The target is the VIT domain of human inter-alpha-trypsin inhibitor heavy chain H3.

Target sequence: LLGKRSLPEGVANGIEVYSTKINSKVTSRFAHNVVTMRAVNRADTAKEVSFDVELPKTAFITNFTLTIDGVTYPGNVKEKEVAKKQYEKAVSQGKTAGLVKASGRKLEKFTVSVNVAAGSKVTFELTYEE

Starting minibinder sequence: MRRFILLVGKNYIIRQYSDEEGRPRILLFLLPNFPEEIRKAAREGDEEKLRELLSEYFGEDVLKEFIFEN

In silico complex, binder last:
Amino acid sequence: LLGKRSLPEGVANGIEVYSTKINSKVTSRFAHNVVTMRAVNRADTAKEVSFDVELPKTAFITNFTLTIDGVTYPGNVKEKEVAKKQYEKAVSQGKTAGLVKASGRKLEKFTVSVNVAAGSKVTFELTYEE
Amino acid sequence: MRRFILLVGKNYIIRQYSDEEGRPRILLFLLPNFPEEIRKAAREGDEEKLRELLSEYFGEDVLKEFIFEN
């Protein structure tokens, strides 16, 4: 992969972040920001991965999505609940699934847990304004 | 000291590490929220300076792998 070295064992545990982009549009009243992170599980087992974004205290989240192996699951300012039991079942079966645990729109950190099957790619996209 | 990878881009810094249970964690920070010395080192691509500054800032030794993206 261009621009990256081999991942150290015991640190990345098979998860490679291969793309990160933050696009911002600033108007006289708002900054509108979209964060996109893409990762792949190069391991031969499923991995539960946490994506954390540290936001300014003045930021609020307006949208988020997860794209898993080309299928996009939309979100909104109120998280759509992924049934916890369905997520736990997917984890036990080594399947890719996402569980959103938003700490709130005003919090310094937004966290998403994603179970990424072996060889699968995931794209996390977060939109916030400030 | 916890080992981690830094991924540094135009307007972000990512710390990637594994927690005590071996689960991968990816933590993204917005670059504009850092002190000017760090922002300058990142803009200039000064990996050695950036490593020194970020090790002090986080209070942890930075694992030696740096990856810059635009």
């Amino acid at each position: 992969l261009l621009g990256k070295r081999s991942l150290p064992e015991g640190v990345a545990n098979g998860i490679e972040v291969y793309s990160t982009k933050i696009n911002s549009k600033v108007t006289s009243r708002f900054a509108h920001n979209v964060v996109t992170m893409r990762a792949v599980n190069r391991a031969d087992t499923a991995k539960e991965v946490s994506f954390d974004v540290e936001l300014p205290k003045t930021a609020f989240i307006t949208n988020f999505t997860l794209t898993i192996d080309g299928v996009t699951y939309p979100g909104n300012v109120k998280e759509k609940e992924v049934a916890k039991k369905q997520y736990e079942k997917a984890v036990s079966q080594g399947k890719t699934a996402g569980l959103v645990k938003a700490s709130g729109r005003k919090l310094e950190k937004f966290t998403v847990s994603v179970n990424v099957a072996a060889g699968s790619k995931v794209t996390f996209e977060l939109t916030y304004e400030e | 000291m916890r080992r981690f990878i830094l991924l540094v881009g135009k307007n972000y810094i990512i710390r990637q590490y594994s927690d005590e249970e071996g689960r991968p964690r990816i933590l993204l920070f917005l670059l504009p929220n850092f002190p000017e010395e760090i922002r300058k080192a990142a803009r200039e691509g000064d990996e050695e300076k950036l490593r020194e500054l970020l090790s002090e800032y986080f209070g942890e030794d930075v694992l030696k792998e740096f990856i810059f993206e635009n």

All structures and effects on binding described here are computed, not measured.

The first mutant of the binder is G22S+L28S+L63Y, and its modelled interface deteriorates sharply from the start. Originally, binder L28 rests against target M37 and V53 while its backbone pairs with target D52 and E54. The mutant cannot be placed reliably on the target. Losing leucine's hydrophobic bulk is a plausible cause, but the other changes also alter contacting residues. The start remains the running best.

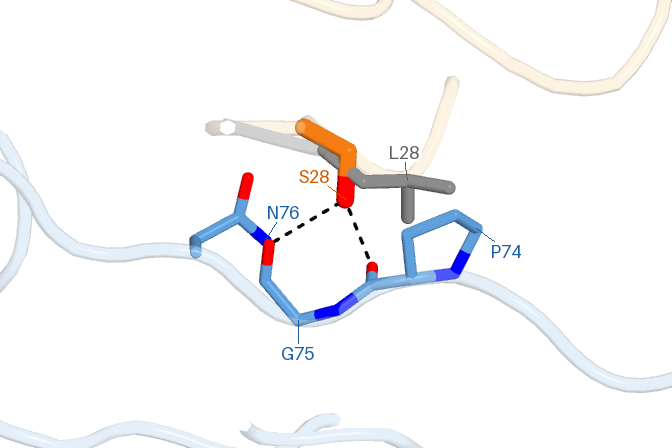
L28S near target P74, G75 and N76, with the old binder laid onto the new pose (old side chain gray, new one orange, target residues blue). These views use one predicted model apiece and draw its polar contacts as dashes; only those that persist from model to model count as bonds in the text.

With R25Y+L27Y+E69F, the modelled interface again deteriorates greatly. Binder R25 and L27 previously meet target S50 and D52, but now no dependable binding mode emerges. Aromatic rings may suit this polar stretch poorly, although no change is tested alone.

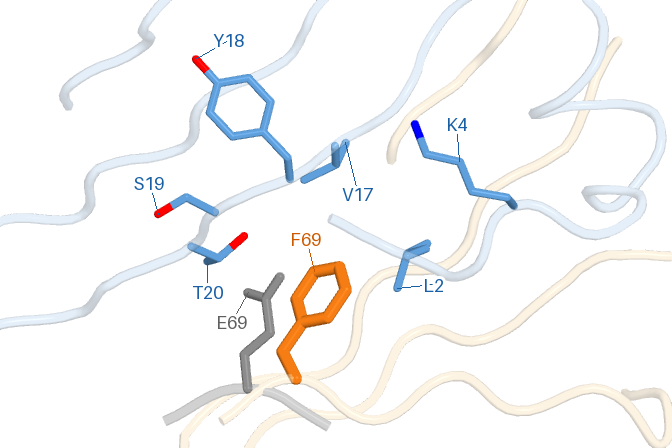
E69F, shown with target V17, Y18, S19 and T20.

P24V+P32E+V62E improves the modelled interface. Binder V24 keeps proline's contact with target I15 and its backbone bond to S50, and adds a backbone bond to target E48. Valine has the amide hydrogen that proline lacks, which probably lets the strand pairing extend. Binder E32 hydrogen-bonds to target Y128, though near the like charge of E130, so the credit may be shared. Binder E62 makes no lasting contact. All three changes enter the running best.

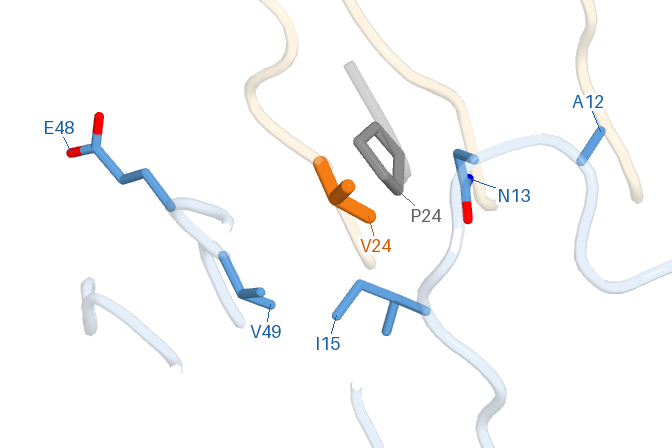
P24V among target N13, I15, E48 and V49.

Under Q16V alone, the modelled interface deteriorates. Binder Q16 hydrogen-bonds to target N13 and the backbone of I15, whereas valine only grazes target G10, A12 and V17. The position appears to need glutamine's reach and polar tip.

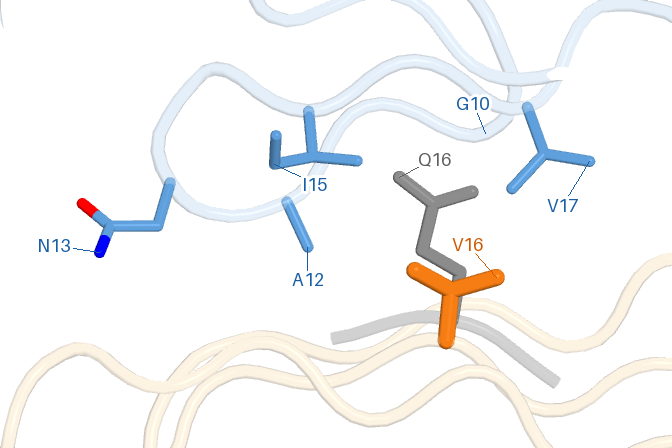
Q16V with target A12, N13, I15 and V17.

N11L+I26Y+E65W makes the modelled interface deteriorate severely. In the running best, binder I26 nestles among target V17, V49 and F51, and binder N11 touches target I22. The mutant's placement is too uncertain to read contacts from. Tyrosine may be too large and polar for the site around position 26, but the other changes could contribute.

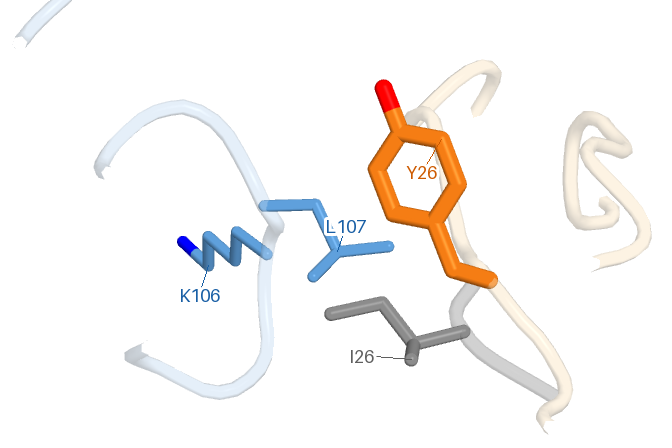
I26Y near target K106 and L107, with the old binder superimposed on the new pose.

N33V leaves the modelled interface essentially unchanged. Binder N33, in a loop, only brushes target E54 and P56, and valine finds no stable partner. Little seems to depend on this side chain, and the change is not kept.

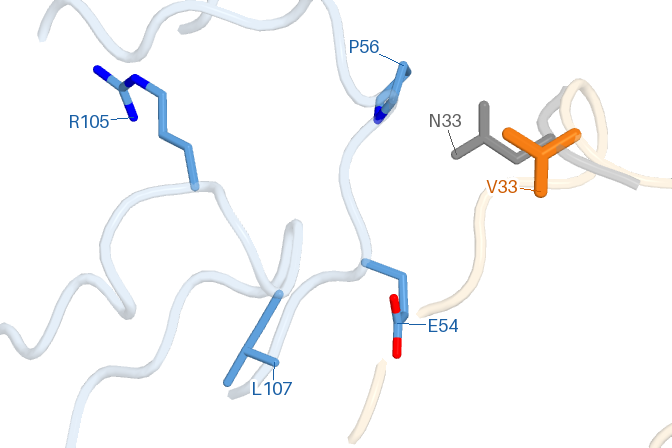
N33V with target E54, P56, R105 and L107.

For S18E+F29S+D61E, the modelled interface improves. Binder F29 lays a nonpolar ring against target E54, while serine offers that acidic residue a hydrogen bond. Binder R15 also gains a salt bridge to E54, so a more polar setting for the carboxylate may explain the gain. Binder E18 hardly reaches target N13 and binder E61 has no regular partner, though neither can be ruled out. This mutant becomes the running best.

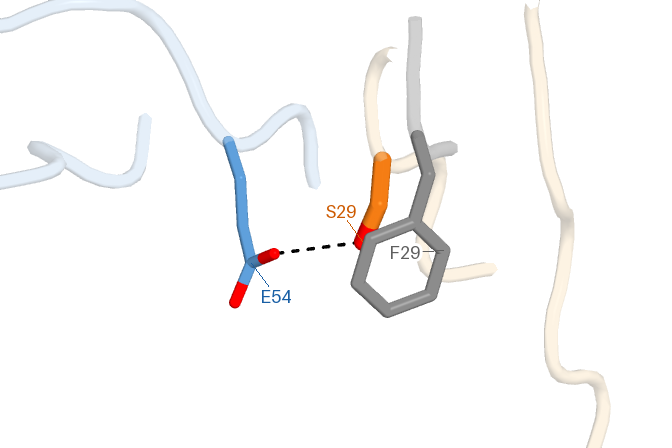
F29S beside target E54.

I26F+L27H+E65D brings a large deterioration of the modelled interface. Beforehand, binder I26 lies against target V17, V49 and F51, and binder L27 along target D52 and E54. Afterwards, no trustworthy arrangement is predicted. Another aromatic residue at position 26 strengthens the suspicion that space there is tight, without proving it.

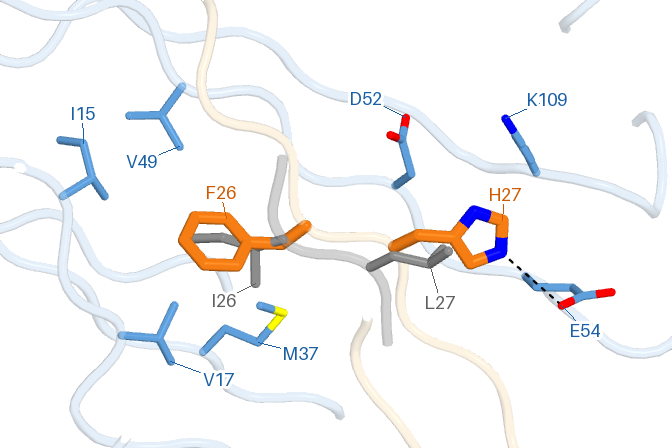
I26F and L27H with target V17, V49, D52 and E54.

With L28V+N33Q+F68W, the modelled interface holds about level. The binder shifts, yet its V28 retains leucine's contacts with target M37 and V53 and the backbone pairing. Binder Q33 meets target P56, and binder W68 has no consistent contact. A smaller hydrophobic residue thus seems tolerable at position 28 in this combination. The running best stays as it is.

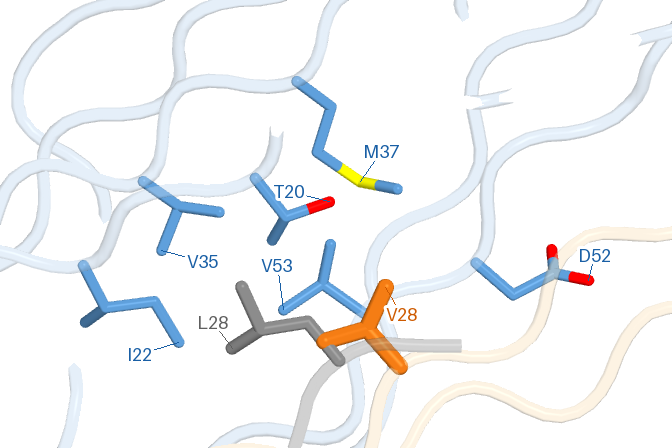
L28V among target I22, V35, M37 and V53.

The next mutant, N11Y+Y12S+R23Y, sees the modelled interface deteriorate. Binder Y12 covers target T20 and I22, which serine scarcely reaches. Binder Y23 still touches target E48 but cannot form arginine's salt bridge, and it loses target V49 and S50. Either loss could account for the result, while binder Y11 preserves the contact with target I22.

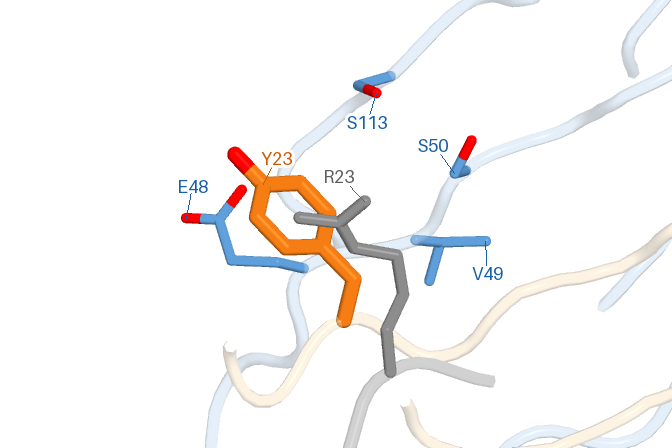
R23Y alongside target E48, V49 and S50.

After R3S+Y12K+I14K, the modelled interface also deteriorates. Binder K12 keeps target T20 but gives up I22. Binder K14 hydrogen-bonds to target T20 and touches V17, and binder S3 bonds to the backbone of target V11. These gains may not repay the cost of bringing charged groups onto a largely nonpolar surface.

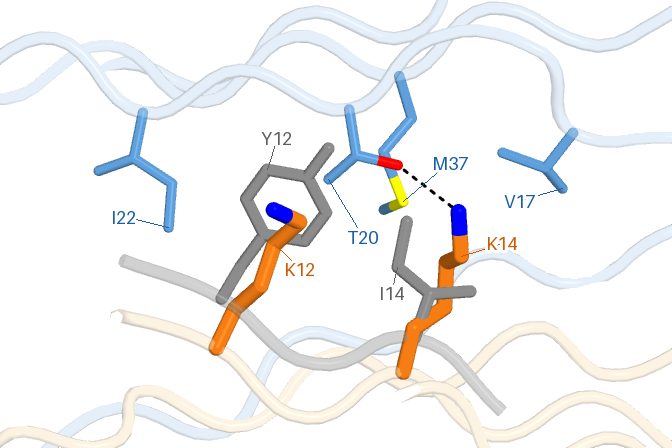
I14K and Y12K with target V17, T20, I22 and M37.

N11M+L28T+E65L causes the modelled interface to deteriorate markedly. Binder T28 holds the backbone pairing and target V53 but loses M37. The binder also moves, taking its Y12 and I14 off target T20. Threonine is about the size of the tolerated valine, which points to its hydroxyl as a liability, though binder M11 and L65 also lose their predecessors' contacts.

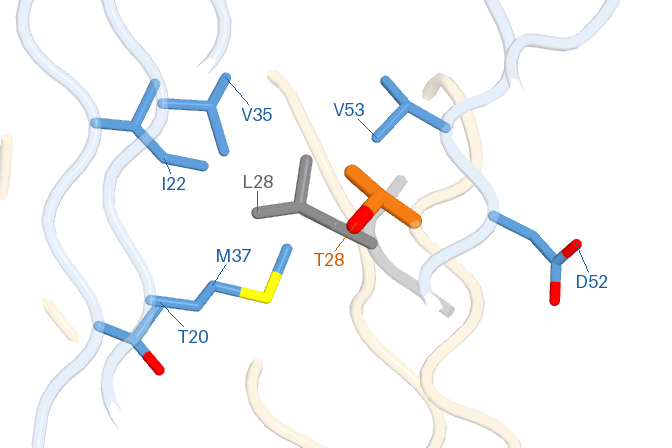
L28T with target I22, V35, M37 and V53.

With L28R+N33M+F58I, the deterioration of the modelled interface is again large. Binder R28 stays paired through its backbone, but its side chain leaves target M37 and lies against I22, V35 and V53 as the binder shifts. A charge among these hydrophobic residues is the likeliest problem, since binder positions 33 and 58 have little contact before or after.

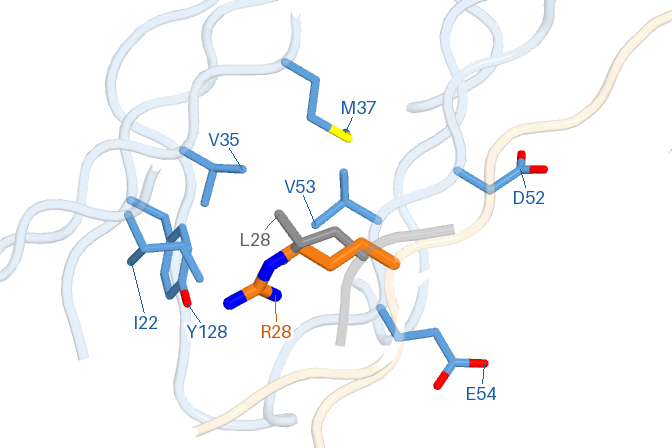
L28R among target I22, V35, M37 and V53.

L7F+Y12F+E32P makes the modelled interface deteriorate steeply. Binder position 7 trades target V17 for L2 and K4 in an altered pose. Binder F12 still covers target T20 and I22, and binder P32 touches target S103 while removing the like charge near E130. Losing the contact with V17 may outweigh that relief, but the effects cannot be separated.

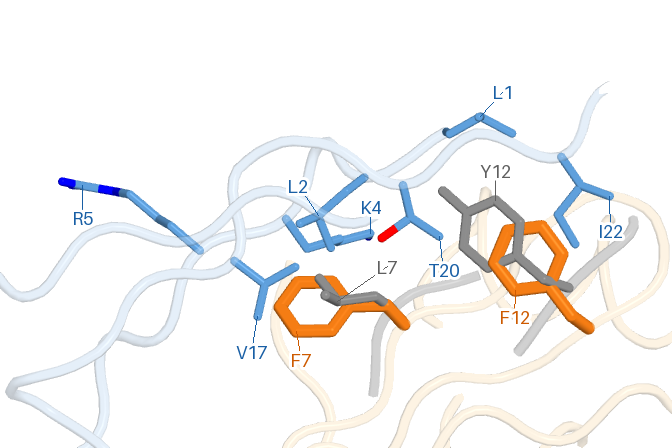
Y12F and L7F with target L2, K4, V17, T20 and I22.

On its own, E69Q improves the modelled interface slightly. Binder E69 has no persistent partner, whereas glutamine hydrogen-bonds to the backbone of target V17. An amide can donate a hydrogen bond where a carboxylate cannot, which may explain the small gain. Binder F34 also picks up target L99. The change joins the running best.

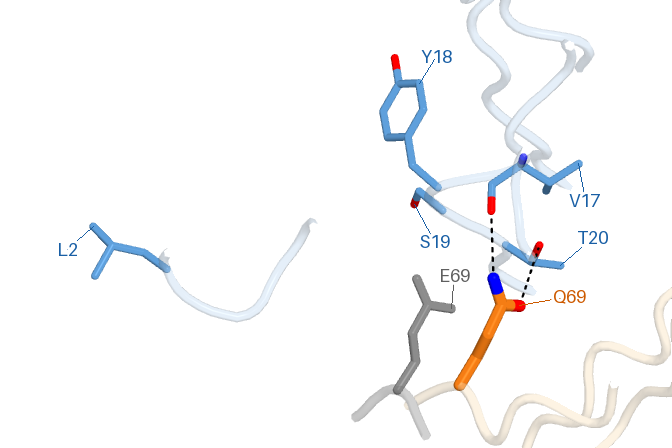
E69Q beside target V17, Y18, S19 and T20.

For Y17L+R25H+I26R, the modelled interface deteriorates drastically, and the binder has no reliable predicted position. The changes remove binder R25, which forms a salt bridge with target D52, and put a charge where binder I26 meets target V17, V49 and F51. Both are plausible causes.

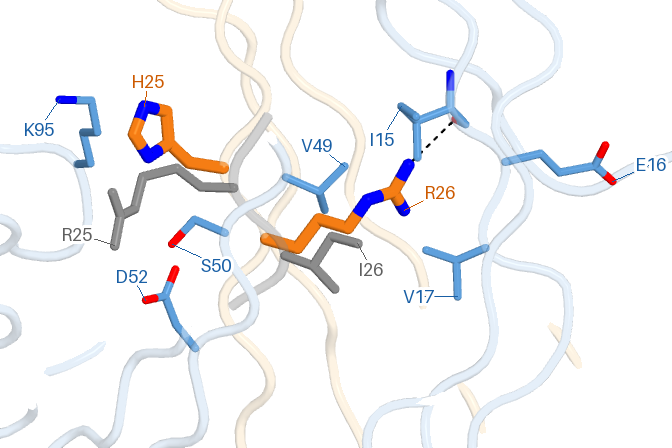
I26R and R25H with target V17, V49, S50 and D52.

With L28I, the modelled interface deteriorates. Like leucine, binder I28 touches target I22, M37 and V53 and pairs with D52 and E54, so the contacts do not explain the result. The fit may depend on fine details of shape. Branching near the backbone is not a sufficient explanation, because the tolerated valine shares it.

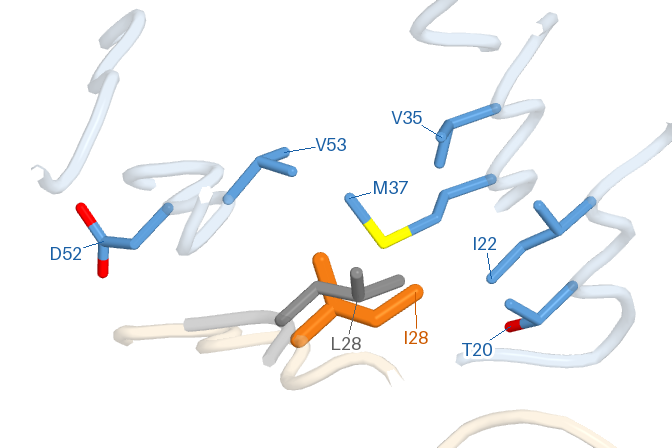
L28I amid target I22, M37, D52 and V53.

R3N+I14V+Y17V leads the modelled interface to deteriorate heavily. Binder V14 keeps target T20 and adds M37, and the other two positions have little contact to lose. However, the binder repositions, separating its L7 from target V17 and its N11 from target I22. The local contacts give no clear reason for this movement.

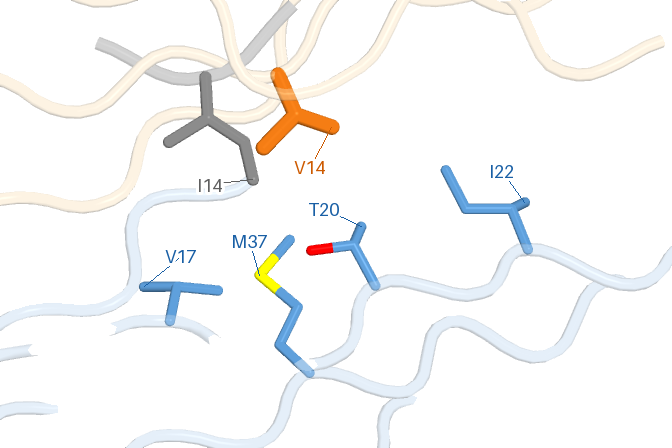
I14V with target V17, T20, I22 and M37.

Under Q16Y, the modelled interface deteriorates sharply. Binder Y16 lies against target A12 and V17 and bonds to the V17 backbone, but glutamine's bonds to target N13 and I15 disappear and the pose changes. Together with Q16V, this suggests that those particular hydrogen bonds help hold the binder in place.

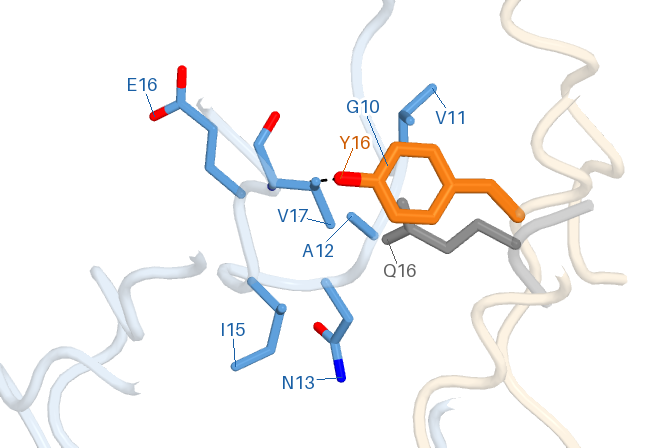
Q16Y among target A12, N13, I15 and V17.

The best design overall carries S18E+P24V+F29S+P32E+D61E+V62E+E69Q. Its modelled interface is greatly improved over the start and is predicted with confidence.

Final sequence: MRRFILLVGKNYIIRQYEDEEGRVRILLSLLENFPEEIRKAAREGDEEKLRELLSEYFGEEELKEFIFQN

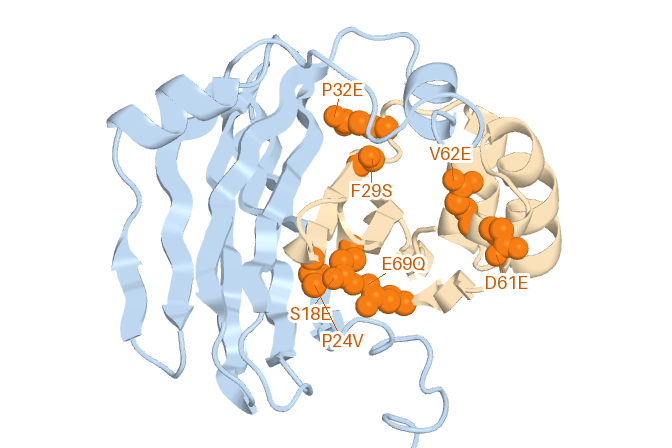
The whole final complex, with the target pale blue, the binder pale orange and side chains that differ from the start as orange spheres.

Against this target, the predictions favor a binder strand whose positions 24, 26 and 28 pair with the backbone of target E48, S50, D52 and E54. Aliphatic side chains suit all three: valine at 24, with its free amide hydrogen, isoleucine at 26 against target V17, V49 and F51, and leucine at 28 against target I22, M37 and V53. Binder L7, Y12 and I14 extend this packing over target V17, T20 and I22.

Around that core, the predictions favor well-matched polar groups. Single changes support glutamine at binder position 16 and, more modestly, at 69. Combined changes suggest a small hydrogen-bonding residue at 29 for target E54, and arginines at 23 and 25 near target E48 and D52. The features to avoid, mostly inferred from combined changes, are proline at binder position 24, aromatic or charged residues at 26, polar residues or isoleucine at 28, serine at 12, lysine at 12 or 14, and replacements at 16 that give up glutamine's hydrogen bonds.